# Mutations at the interface of a nanobody and 3-dehydroquinate dehydratase

Target, 3-dehydroquinate dehydratase from Bacteroidota: MKIKIMNGPNLNLLGTRQPELYGSTRFEDYFATLSAHFPEVTLSYFQSNHEGALIDELQLMIGQYDGLILNPAAYGHTSIALADALACLDMPIIEVHISDIYQREAYRQHTYTAAYAQHMITGKGLEGYKEAIEKLLRKS

Starting binder, a 116-residue nanobody (VHH): QLQLVESGGGLVQAGGSLRLSCTASGSLYLMGWFRQGPGKEREFVAVIIVSTGNTYYVDSVKGRFTISRDNAKNTLYLQMNSLKSEDTAVYYCAAQYLGPELQWYWGKGTRVTVSS

The site on the target comprised a helix from Glu28 to His37, a loop containing Pro39, and a strand from Thr42 to Ser44, with Lys2 and Tyr65 nearby. In the starting design, binder residues between Leu30 and Tyr56 covered the helix, while the binder's third hypervariable loop formed backbone hydrogen bonds with the strand. Numbering is sequential along each chain and follows no antibody scheme.

All structures and binding outcomes here were predicted by computer, and none was measured. Each mutant was made from the current lead, initially the starting design, and compared with it.

1. Tyr56Leu was predicted to be tolerated, with no real change in affinity. The tyrosine had rested against target Asp29 and Thr33, whereas leucine only grazed Thr33, and binder Val47 lost its contact with target Ala36. These contacts apparently mattered little in the starting design, which remained the lead.

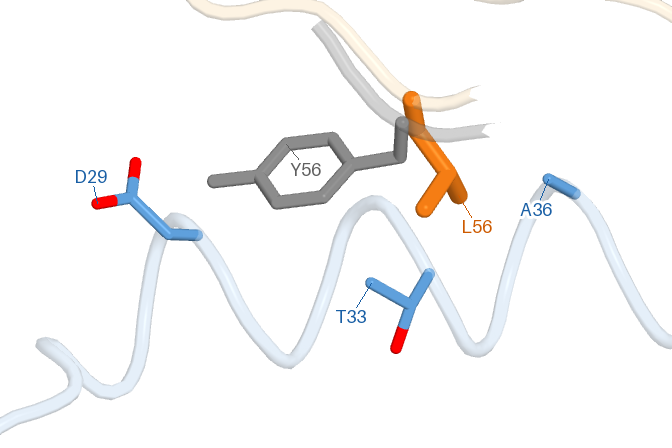
Tyr56Leu beside target Asp29, Thr33 and Ala36, with the old side chain in gray, the new one in orange and target residues in blue. Here and below, any dashes link polar atoms that lie close in one sampled model; some don't hold up in repeat predictions, and the text doesn't count them.

2. With Tyr29Trp, predicted affinity was higher. Tyrosine had only skimmed target Glu28, Phe31 and Ala32, but tryptophan settled against Phe31 and Ala32. Its larger ring system probably covered this nonpolar patch of the helix more fully. The mutant became the current lead.

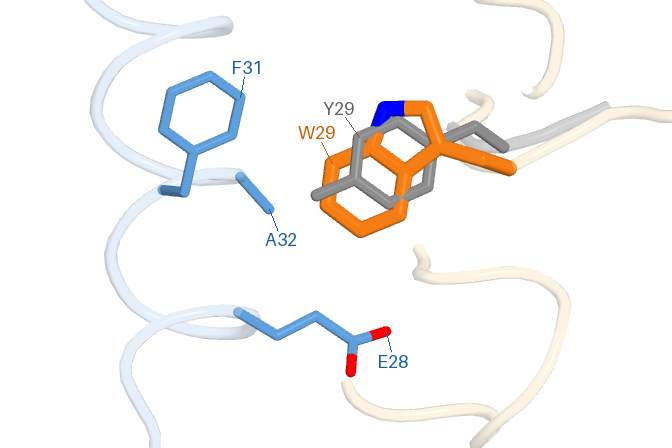
Tyr29Trp with target Glu28, Phe31 and Ala32.

3. Ile49Tyr was predicted to be severely damaging. Isoleucine had sat against target Asp29 and Ala32, and the mutant could not be placed reliably on the target. A tyrosine ring may be too bulky this close to the helix, although there were no dependable contacts to confirm that.

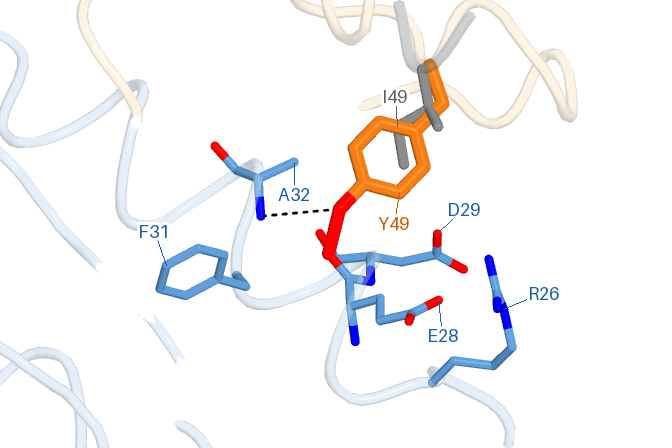
Ile49Tyr with target Arg26, Glu28, Asp29, Phe31 and Ala32.

4. Gln96Leu gave a much lower predicted affinity. Both side chains made only marginal contact with target Ser35, while binder Trp29 lost its packing against target Ala32. Removing the polar amide may have disturbed neighbouring binder loops, but the contacts did not fully explain so large a drop.

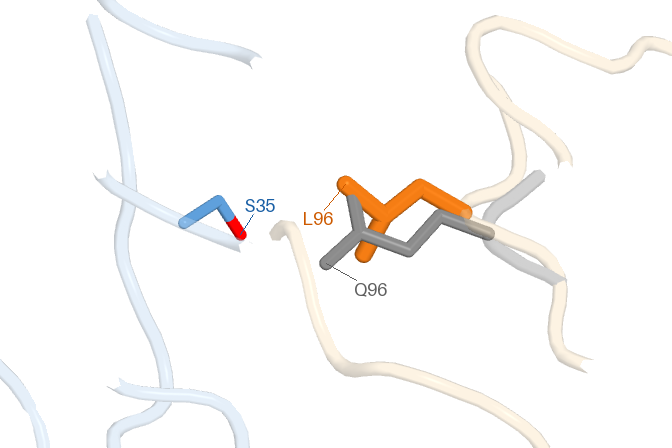
Gln96Leu next to target Ser35.

5. Predicted affinity was lower for Ile49His. Histidine formed a hydrogen bond to target Glu28 but gave up the isoleucine's packing against Asp29 and Ala32. Taken with the tyrosine result, this suggested that the position suits a compact aliphatic side chain better than a ring bearing a polar group.

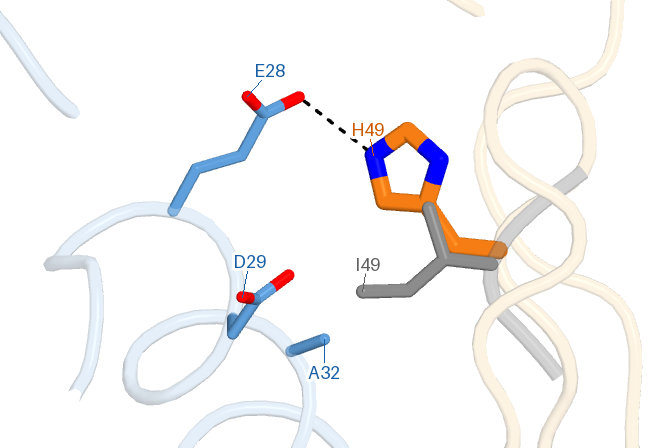
Ile49His with target Glu28, Asp29 and Ala32.

6. Leu30Val was predicted to be damaging. Leucine had fitted against target Ala32, which valine, shorter by one carbon, scarcely reached. Because alanine offers only a methyl group, the binder probably has to supply the length needed to close the gap.

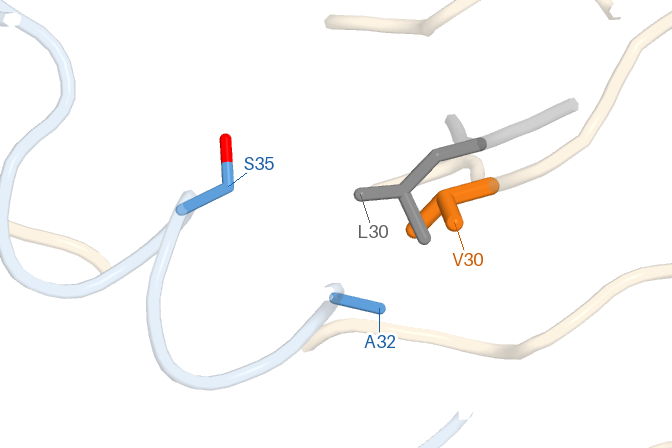
Leu30Val with target Ala32 and Ser35.

7. For Tyr56Asp, predicted affinity was far lower. Aspartate kept the contact with target Thr33, but the backbone hydrogen bond between binder Pro100 and target Ser44 disappeared. Losing the ring and placing a negative charge near target Asp29 may have shifted the binder enough to affect the strand contacts.

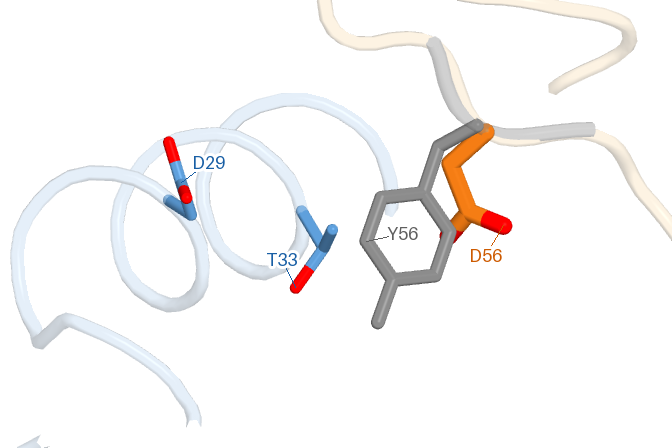
Tyr56Asp with target Asp29 and Thr33.

8. Asn54His left predicted affinity essentially unchanged. Histidine hydrogen-bonded to target Asp29 just as asparagine had. Both can donate a hydrogen bond to a carboxylate, which probably made the exchange neutral. The current lead still carried only Tyr29Trp.

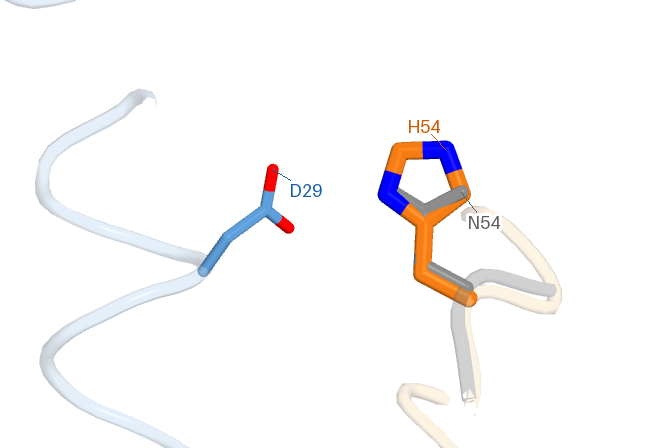
Asn54His next to target Asp29.

9. Glu101Leu was predicted to be advantageous. Glutamate had formed a salt bridge with target Lys2 and a hydrogen bond to Tyr65, whereas leucine lay against Lys2, Thr42 and Tyr65. Exposed salt bridges often contribute little because water competes for both charges, so covering the nonpolar parts of these target residues may have been worth more. The mutation joined Tyr29Trp in the current lead.

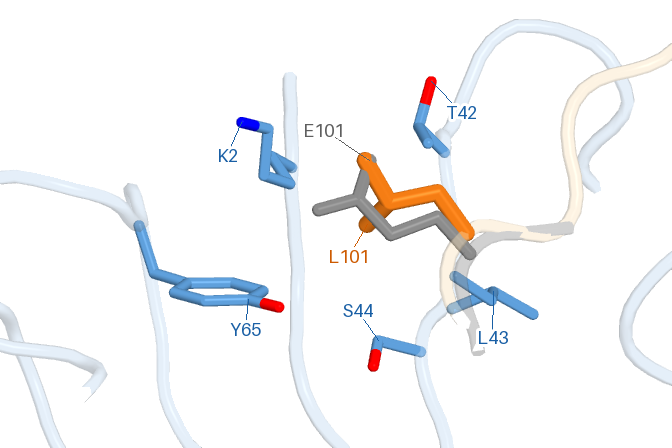
Glu101Leu with target Lys2, Thr42, Leu43, Ser44 and Tyr65.

10. Gln103Arg made no appreciable difference to predicted affinity. Arginine leaned on target Thr42, which glutamine had only brushed, but the lead's hydrogen bond from binder Gln96 to target Ser35 was lost. The gain and loss may have cancelled, and the mutation was not kept.

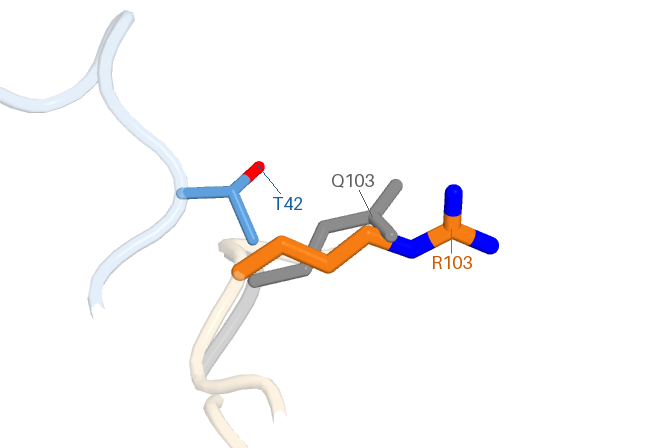
Gln103Arg next to target Thr42.

11. Trp29His lowered predicted affinity. Tryptophan had covered target Phe31 and Ala32, while histidine held no persistent contact with the target. Tryptophan had now outperformed both tyrosine and histidine, consistent with a need for a large hydrophobic surface here.

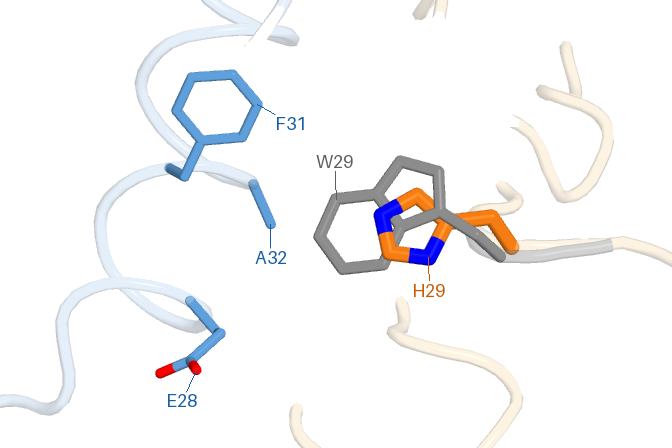
Trp29His with target Glu28, Phe31 and Ala32.

12. Tyr56Pro was predicted to be damaging. In the current lead, tyrosine hydrogen-bonded to target Asp29 and lay across Asp29 and Thr33; proline retained only a faint contact with Thr33. Proline also lacks a backbone NH and may have strained the binder strand that carries it.

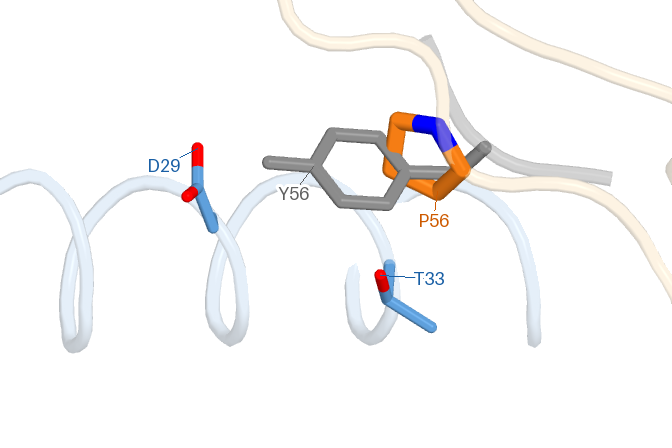
Tyr56Pro with target Asp29 and Thr33.

13. With Gln96Tyr, predicted affinity was much lower. Glutamine had hydrogen-bonded to target Ser35, and no trustworthy bound arrangement emerged for the mutant. Since leucine had also fared badly, the position may need glutamine's slim shape and polar tip, perhaps partly to support the binder's own loop.

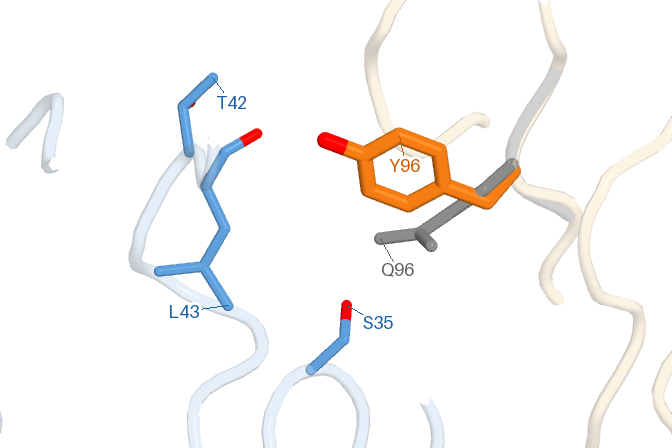
Gln96Tyr, laid onto the earlier design's pose, with target Ser35, Thr42 and Leu43.

14. Asn54Tyr gave a higher predicted affinity. The hydrogen bond to target Asp29 was replaced by packing against that residue, and the surrounding contacts rearranged. Binder Phe44, Ile49 and Tyr56 gained contacts with target His37, Glu28 and Ala36, respectively. Meanwhile, binder Phe34 parted from target Ala36, and target Asp29 lost its contact with binder Ile49 and its hydrogen bond from binder Tyr56. The benefit may therefore have come from a better overall seating on the helix. This mutant became the current lead.

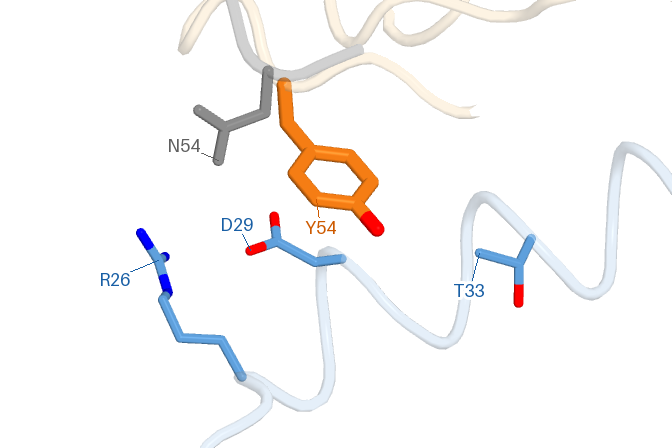
Asn54Tyr with target Arg26, Asp29 and Thr33.

15. Tyr56Leu, made this time in the new lead, was predicted to be damaging. Tyrosine now spanned target Thr33, Ala36 and His37 and hydrogen-bonded to His37. Leucine kept only the Thr33 contact, and binder Trp29 came away from target Phe31. The same mutation had been tolerated in the starting design, probably because tyrosine did less there: a mutation's effect can depend on the rest of the sequence.

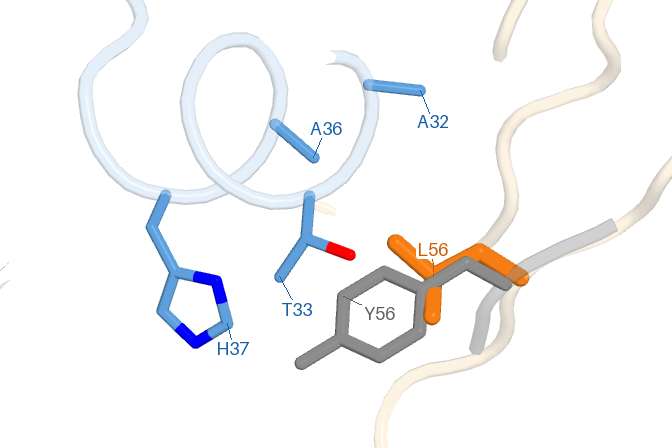
Tyr56Leu with target Ala32, Thr33, Ala36 and His37.

The best design overall was Tyr29Trp + Asn54Tyr + Glu101Leu. Its predicted affinity was far higher than that of the starting design, and its interface was modelled with confidence.

Final sequence: QLQLVESGGGLVQAGGSLRLSCTASGSLWLMGWFRQGPGKEREFVAVIIVSTGYTYYVDSVKGRFTISRDNAKNTLYLQMNSLKSEDTAVYYCAAQYLGPLLQWYWGKGTRVTVSS

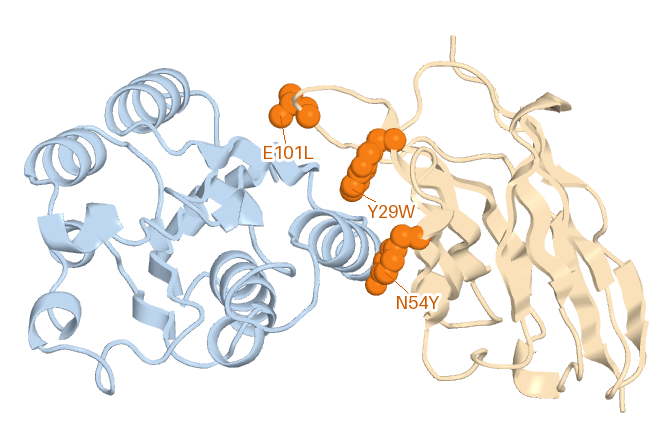
The whole final complex, with the target in pale blue, the binder in pale orange and the side chains that differ from the start as orange spheres.

Against this target, the predictions favored broad, well-fitted packing along the helix. Around target Phe31 and Ala32, that meant a large aromatic at binder position 29, the reach of leucine at 30 and a compact aliphatic at 49. Tyrosine was favored at binder position 54, against target Asp29, and alongside it at 56, facing target Thr33, Ala36 and His37. Near target Thr42 and Tyr65, leucine was preferred to a charged glutamate at binder position 101.

Other binder residues carried the modelled interface but were never varied. Pro100 and Leu102 made backbone hydrogen bonds with target Ser44 and Leu43, and binder Trp104 hydrogen-bonded to the backbone of target Ser35. Binder Phe34, Trp104 and Trp106 gathered around target Pro39, while binder Phe44 and Val47 covered target Ala36.

In the binder, the predictions argued against smaller rings at 29, a shorter side chain at 30, rings at 49, leucine or tyrosine in place of Gln96, and aspartate or proline at 56, as well as leucine there once Tyr54 was present.